Q: The target is the twin-arginine translocation pathway signal protein from Pseudomonadota: MNRRHFLGLALSTAAAPVLAKSPSERPRVLSLHHMHTDEKIAVTYRIGDRYQRAALGKLNHFFRDFRTDDVVAIDPQLFDILYDVKLRLGDPDATYQILSAYRSPRTNAMLRRTSRGVAKKSLHMTGQAVDVRFPDLSTRHLRDTAVALSRGGVGYYPRSNFVHLDTGTVRRWGA

The starting minibinder is: QEPMTHEELNKFYKNNFDLMFKVLDRLKSQEDRIAFIALIFSPKFTKQDFIDFLKKYGLMDLLNQ

In silico complex, binder last:
């Protein structure tokens, strides 16, 4: 009689809804809207510790240089940064607006003609960077969240209304 | 004028990349080069915008090269 509550429903099945996904089995979904191509995707790119090869392929295509259609393998850690920023914001279902990702050598050379400050070698050119925003979150708040994550470079571009995120060394810039 | 679809923009870029570099090389000020890049990479970019830019800057001769 005393152990009936202990041995009852709560031990076997009641824990399953509370533990429907352990952290090691939790699906990671990215929902993205490309502001130049107007493409929209939502893909489960990772389950627990395992990247999903087909989803990475779809993300690589989505993140291609929209000017040249050149596709490269995007650093999967970039997707983890994007996901972890959403977790820290408390909105894992939010849709990023993507402004720029992979930048082919021809595209980068063209941009360098506008300014001496455009790097000859950019992490956009190695599939390690993305320029993003949320329509309903200030760019300052997005920047602060990404900086607190300490998982790569964070560039703040308030007048252009985006944040640069990359998988390089932890650093920040912009006013 | 209707904005180009992505396929139309991509084809325009592929066909005109060398011309766009020639335009940038002829623009003397950083402000004009920034304006040109902002124009051609705008989602609302049209072929007429490109022609109008060339006319404004006296660069129509580049279309005959």
């Amino acid at each position: 009689m005393n152990r009936r509550h202990f041995l009852g429903l709560a031990l076997s099945t009641a824990a399953a809804p509370v533990l429907a996904k352990s952290p090691s089995e939790r699906p990671r979904v990215l929902s993205l809207h490309h502001m130049h191509t107007d493409e929209k995707i939502a893909v489960t790119y990772r389950i627990g510790d395992r990247y999903q090869r087909a989803a990475l392929g779809k993300l690589n295509h989505f993140f291609r240089d929209f000017r040249t259609d050149d596709v490269v393998a995007i650093d999967p850690q970039l997707f983890d940064i994007l996901y972890d920023v959403k977790l820290r914001l408390g909105d894992p279902d939010a849709t990023y607006q993507i402004l720029s990702a992979y930048r082919s050598p021809r595209t980068n050379a063209m941009l360098r003609r506008t300014s001496r400050g455009v790097a000859k070698k950019s992490l956009h050119m190695t599939g390690q960077a993305v320029d993003v925003r949320f329509p309903d979150l200030s760019t300052r708040h997005l920047r602060d969240t990404a900086v607190a994550l300490s998982r790569g470079g964070v560039g703040y571009y308030p007048r252009s209304n985006f944040v640069h995120l990359d998988t390089g060394t932890v650093r920040r810039w912009g006013a | 004028q209707e904005p180009m679809t992505h396929e139309e923009l991509n084809k325009f870029y592929k066909n005109n990349f060398d011309l766009m570099f020639k335009v940038l090389d002829r623009l003397k000020s950083q402000e004009d080069r920034i304006a040109f890049i902002a124009l051609i990479f705008s989602p609302k970019f049209t072929k007429q915008d490109f022609i109008d830019f060339l006319k404004k800057y006296g660069l129509m001769d580049l279309l005959n090269q």

All structures and binding effects here are computed predictions, untested by experiment.

In the first trial, is predicted binding lower or higher after Met20→Leu in the binder?

A: Neither; it is essentially the same. On the binder's first helix, either side chain rests against target Met110, so leucine seems to do the same nonpolar job. A few polar contacts appear elsewhere without a clear benefit, and Met20 stays.

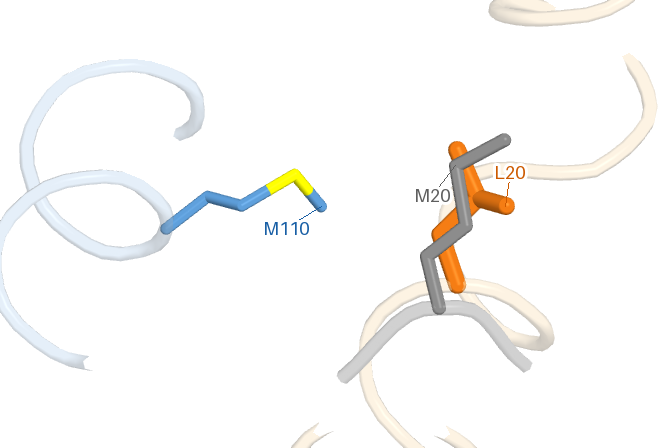
Met20→Leu is shown beside target Met110, with the old side chain gray, the new one orange and the target blue. In every panel, a dashed line is a polar contact in that particular model; the discussion ignores those that don't recur across predictions.

Q: Might the Phe17→Gln variant be expected to bind more poorly?

A: Yes, much poorer binding is expected. Binder Phe17, on the first helix, lies against target Thr68, Arg106 and Met110, and the variant has no reliable bound structure. A polar amide probably cannot replace that hydrophobic packing, so Phe17 stays.

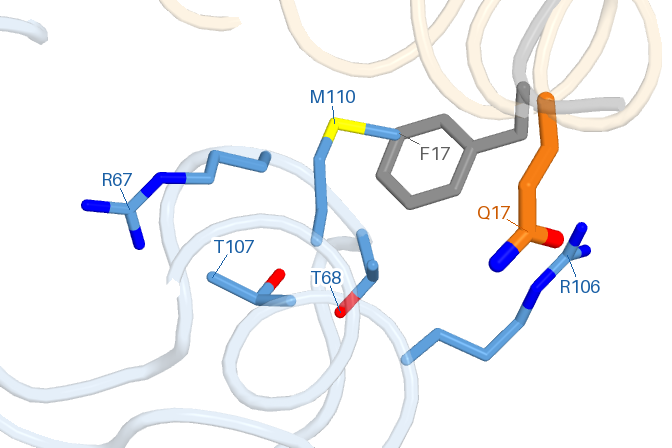
Phe17→Gln is overlaid on the earlier design's pose, among target Arg67, Thr68, Arg106, Thr107 and Met110.

Q: Does His6→Gln together with Phe41→Leu weaken predicted binding?

A: Yes, greatly, and neither is kept. Binder His6 touches target Thr37 and Phe66 and hydrogen-bonds to Arg64 and Asp69. Binder Phe41, on the second helix, meets target Arg67 and Met110, while its backbone hydrogen-bonds to His36. The variant cannot be placed with confidence, and the two effects cannot be separated.

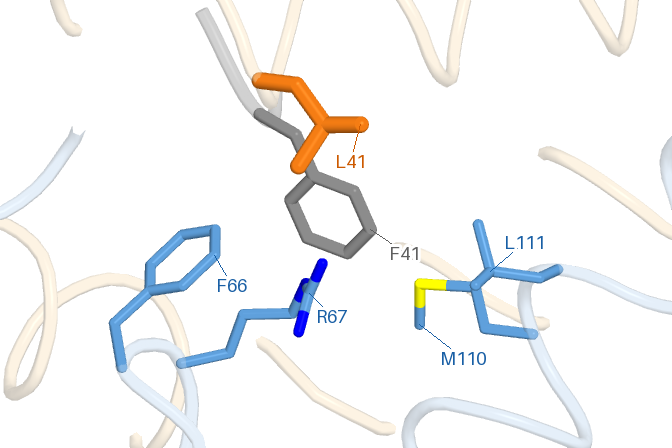
Phe41→Leu is overlaid on the earlier design's pose, near target Phe66, Arg67, Met110 and Leu111.

Q: Is modeled binding preserved, improved or reduced following Ile37→Val?

A: Preserved. Binder Ile37, on the second helix, contacts target Met110 and Thr114. Valine, one carbon smaller but still branched and nonpolar, keeps only Thr114, which apparently suffices. The starting sequence remains the best design so far.

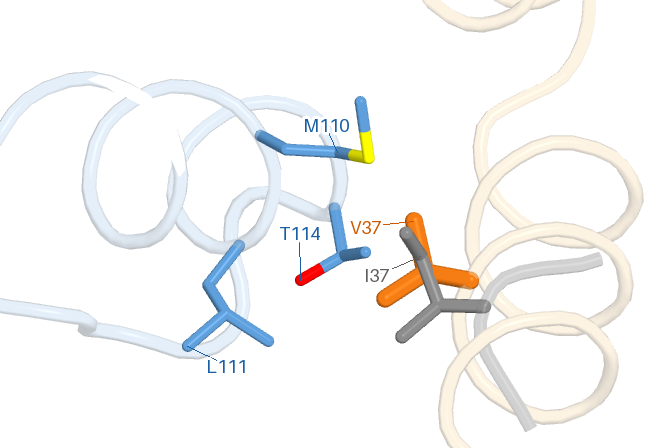
Ile37→Val is shown with target Met110, Leu111 and Thr114.

Q: Is predicted binding lower or higher after Lys14→Val with Arg33→Glu?

A: Lower, so both are dropped. Binder Lys14 has no steady target contact, whereas binder Arg33 hydrogen-bonds to the backbone of target Arg113 and leans on Thr114. Glutamate cannot donate that bond, which may matter, but the variant's placement is uncertain and either substitution could be responsible.

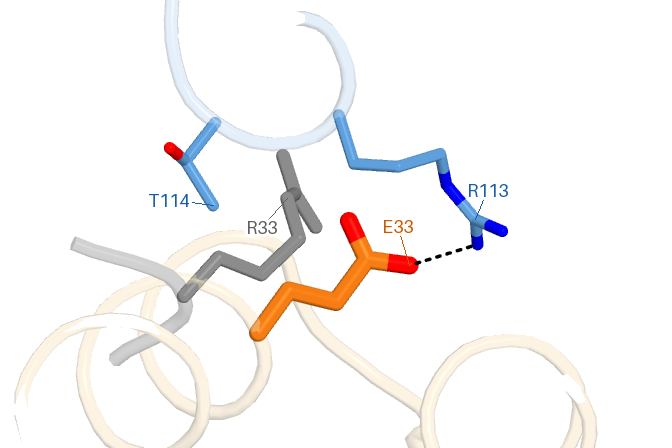
Arg33→Glu is shown with target Arg113 and Thr114.

Q: Might a variant with Phe17→Asp and Phe41→Tyr bind more poorly?

A: Yes, it is expected to bind far more poorly, and both are discarded. Both binder phenylalanines pack against target Met110, and no dependable complex emerges once they are replaced. A charge at position 17 plausibly shares glutamine's problem, though the added hydroxyl at 41 may contribute.

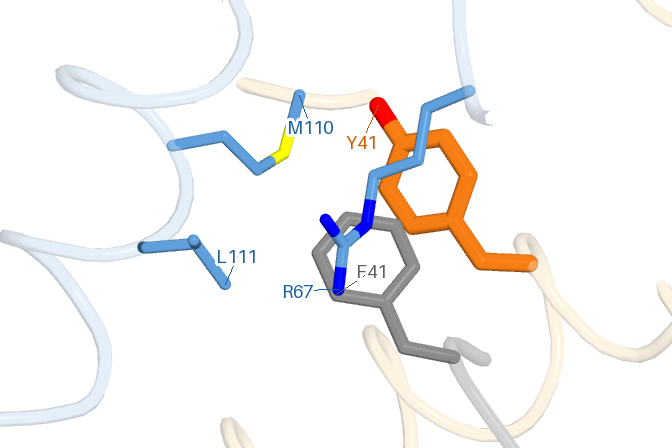
Phe41→Tyr is shown with target Arg67, Met110 and Leu111.

Q: Does Asp18→Trp weaken modeled binding?

A: Yes, severely. Binder Asp18, on the first helix, forms a salt bridge with target Arg106. Tryptophan removes the charge and adds bulk, either of which could explain why the variant has no convincing docked position. Asp18 stays.

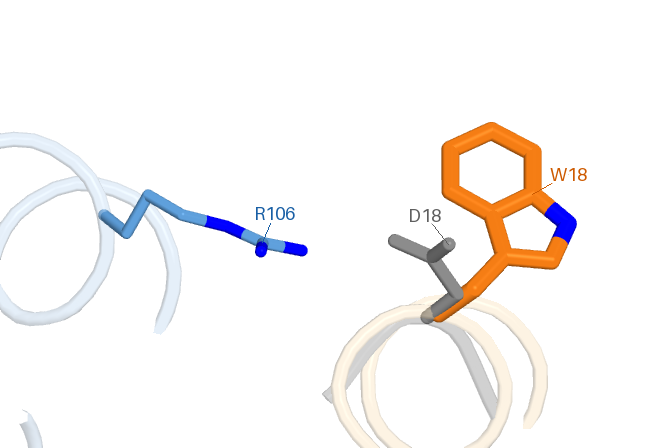
Asp18→Trp is overlaid on the earlier design's pose, beside target Arg106.

Q: Is predicted binding preserved, improved or reduced following Met20→Trp with Gln30→Tyr?

A: Sharply reduced, so neither carries forward. Binder Met20 touches target Met110, and binder Gln30, on the second helix, hydrogen-bonds to the backbone of target Thr114. The large rings may crowd these sites, but the modeled complex is too uncertain to tell.

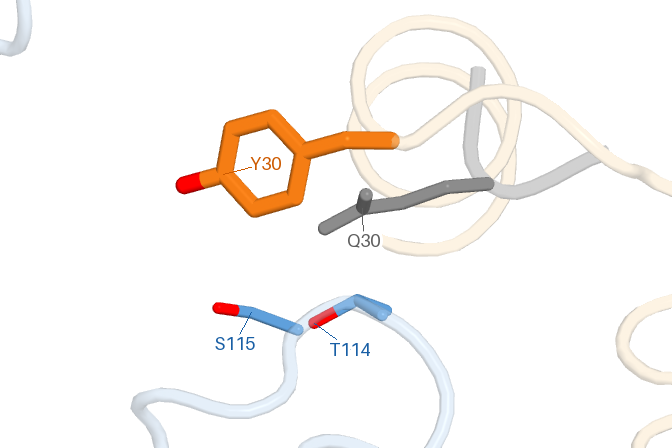
Gln30→Tyr is shown with target Thr114 and Ser115.

Q: Is binding expected to be lower or higher after Asn10→Tyr?

A: Neither; it is about the same. Binder Asn10, on the first helix, hydrogen-bonds to target Asp69 and the backbone of Arg67. Tyrosine instead packs against Asp69, perhaps offsetting the lost bonds. Asn10 stays.

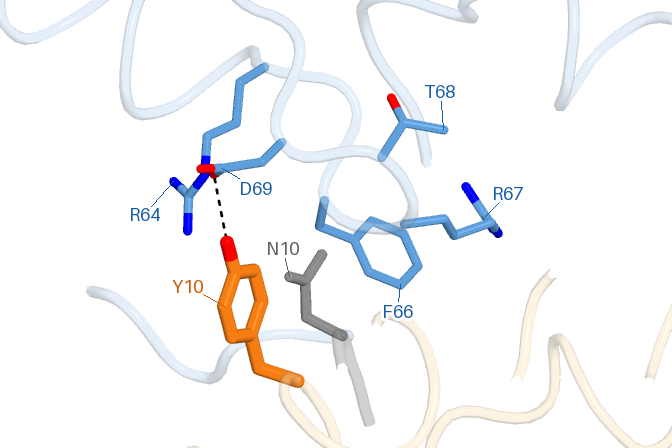
Asn10→Tyr is shown with target Arg64, Phe66, Arg67, Thr68 and Asp69.

Q: Might the Pro43→Lys variant be expected to bind more poorly?

A: No, predicted binding is similar. In a binder loop, Pro43 touches target His36; lysine keeps that contact and adds a salt bridge to target Asp38. Binder Tyr13 also gains contacts, but binder Asp18 loses its bridge to target Arg106, and binder Phe17 leaves target Thr68. Gains and losses may cancel, and Pro43 stays.

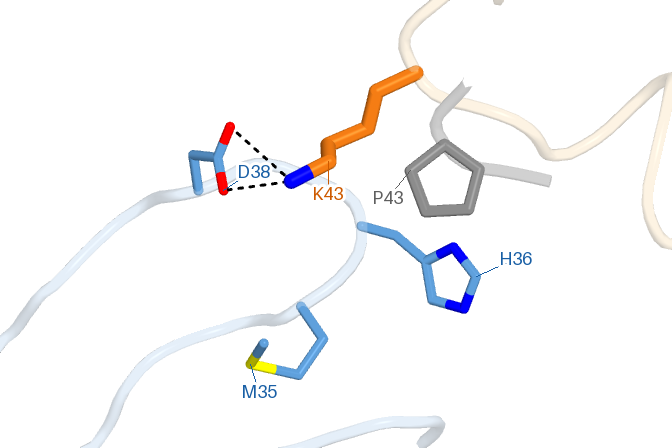
Pro43→Lys is shown with target Met35, His36 and Asp38.

Q: Does Ile37→Ser weaken predicted binding?

A: Yes, by a wide margin. Isoleucine's packing against target Met110 and Thr114 gives way to an uncertain arrangement. Since valine is tolerated here, serine is probably too small or too polar. Ile37 stays.

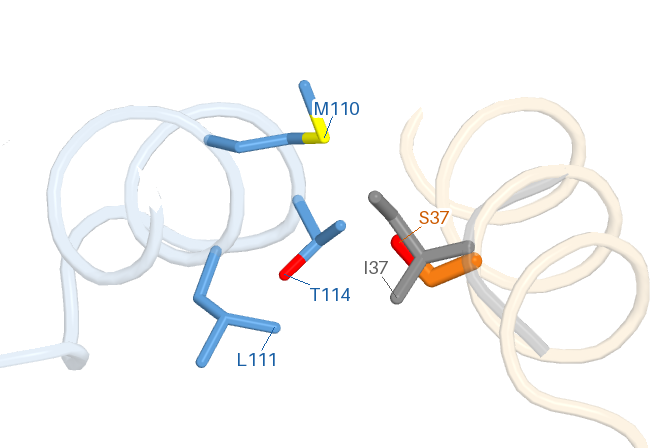
Ile37→Ser is overlaid on the earlier design's pose, near target Met110, Leu111 and Thr114.

Q: Is modeled binding preserved, improved or reduced following Ile34→Asp?

A: Improved, making this the best design so far. On the second helix, binder Ile34 only grazes target Thr114. Aspartate settles against it and hydrogen-bonds to the side chain and backbone of target Ser115, suggesting that this polar patch suits an acceptor. Nearby, binder Gln30 replaces Arg33 in bonding to the backbone of target Arg113.

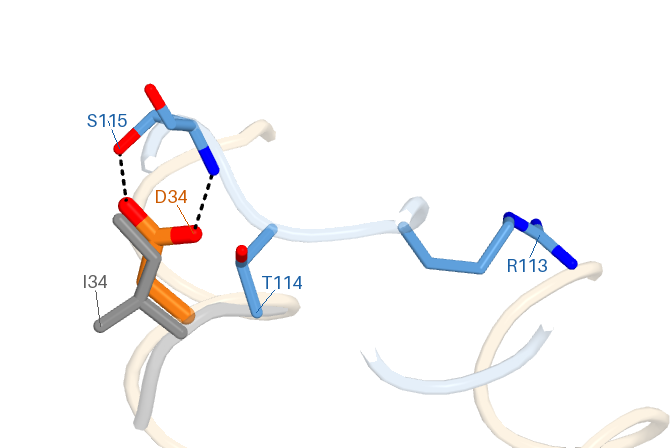
Ile34→Asp is shown with target Arg113, Thr114 and Ser115.

Q: With Asp34 in place, is predicted binding lower or higher after His6→Pro?

A: Much higher, and proline joins the best design so far. In this background binder His6 packs only against target Thr37, while proline reaches both Thr37 and Glu39. Binder Leu9 also gains target Phe66, and binder Ile40 takes over from Ile37 against target Met110. Proline often suits the start of a helix, so its compact ring may help seat the first one.

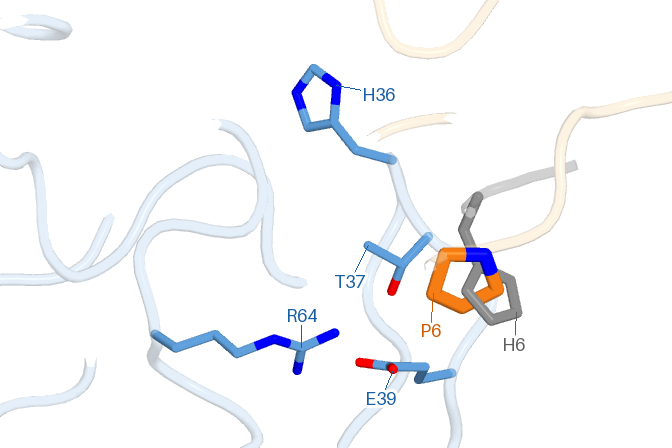
His6→Pro is shown with target His36, Thr37, Glu39 and Arg64.

Q: Might adding Ile40→Asp and Phe41→Val be expected to impair binding?

A: No, it should be similar. Binder Ile40 contacts target Met110, and binder Phe41 contacts target Arg67, Thr107, Met110 and Leu111. That packing goes, but Asp40 forms a salt bridge with target Arg67, and the Val41 backbone hydrogen-bonds to target His36. These polar contacts may compensate. Neither substitution is kept.

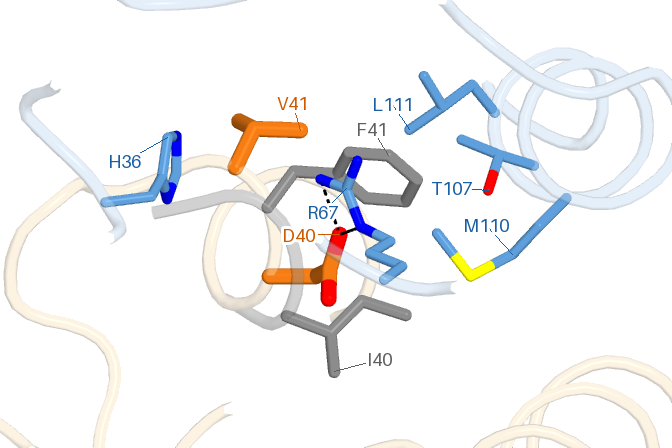
Ile40→Asp and Phe41→Val are shown with target His36, Arg67, Thr107, Met110 and Leu111.

Q: Does Tyr13→Trp with Phe17→Met weaken binding?

A: No, the pair is predicted to strengthen it, and both enter the best design so far. On the first helix, binder Tyr13 lies against target Phe66 and Arg67; tryptophan spans Arg67 and Met110. Binder Met17 keeps target Thr68 and Arg106 but gives up Arg67, Thr107 and Met110. The larger ring may fill space that the slimmer, still nonpolar methionine vacates, though neither can be credited alone.

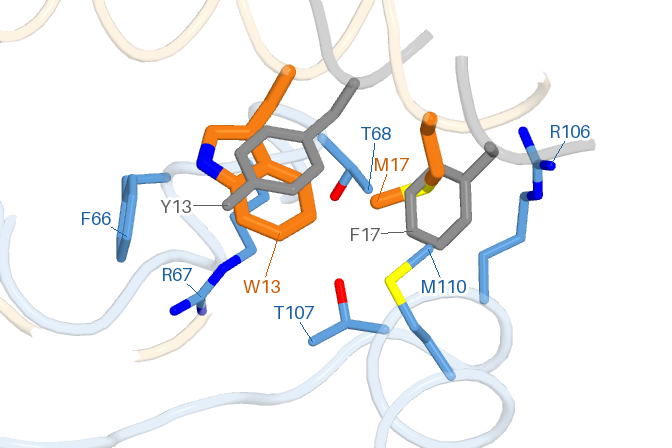
Tyr13→Trp and Phe17→Met are shown with target Phe66, Arg67, Thr68, Arg106, Thr107 and Met110.

Q: Is predicted binding preserved, improved or reduced following Leu9→Ile?

A: Reduced, so Leu9 stays. From the binder's first helix, leucine nestles against target His36, Thr37 and Phe66, whereas isoleucine only brushes His36 and Phe66. Binder Pro6 also loses target Glu39. Branching closer to the backbone probably fits this patch less well.

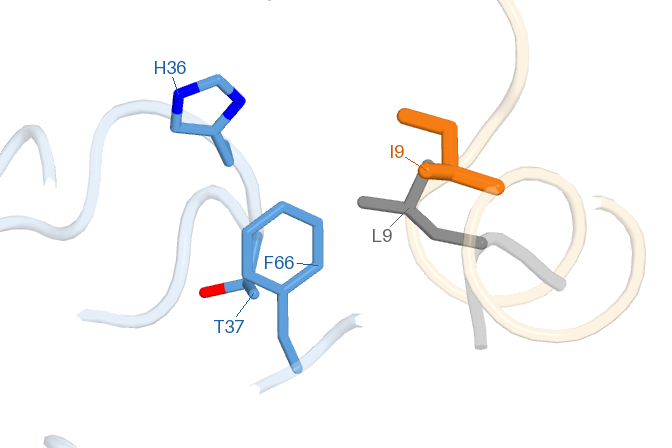
Leu9→Ile is shown with target His36, Thr37 and Phe66.

Q: Which design is best overall?

A: The one carrying His6→Pro, Tyr13→Trp, Phe17→Met and Ile34→Asp, which is predicted to bind far better than the start: QEPMTPEELNKFWKNNMDLMFKVLDRLKSQEDRDAFIALIFSPKFTKQDFIDFLKKYGLMDLLNQ

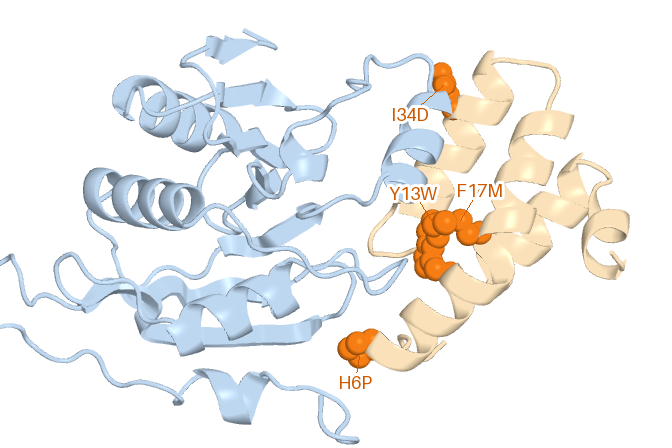
The final complex has the target in pale blue and the binder in pale orange, with side chains that differ from the start as orange spheres.

Q: What does this target want from a binder?

A: The predictions favor hydrophobic cover around target Met110, supplied by binder Trp13, Met20, Phe21, Ile40 and Phe41, with nonpolar neighbors at 17 and 37. Near target Thr37, they favor binder Pro6 and Leu9. Acidic binder residues complete the interface: Asp18 and Asp25 pair with target Arg106 and Arg113, and Asp34 hydrogen-bonds to target Thr114 and Ser115.

Binder positions 10 and 43 allow some variation, as do 40 and 41 when changed together. The predictions argue against polar replacements at 17 or 37, tryptophan in place of Asp18, and isoleucine in place of Leu9.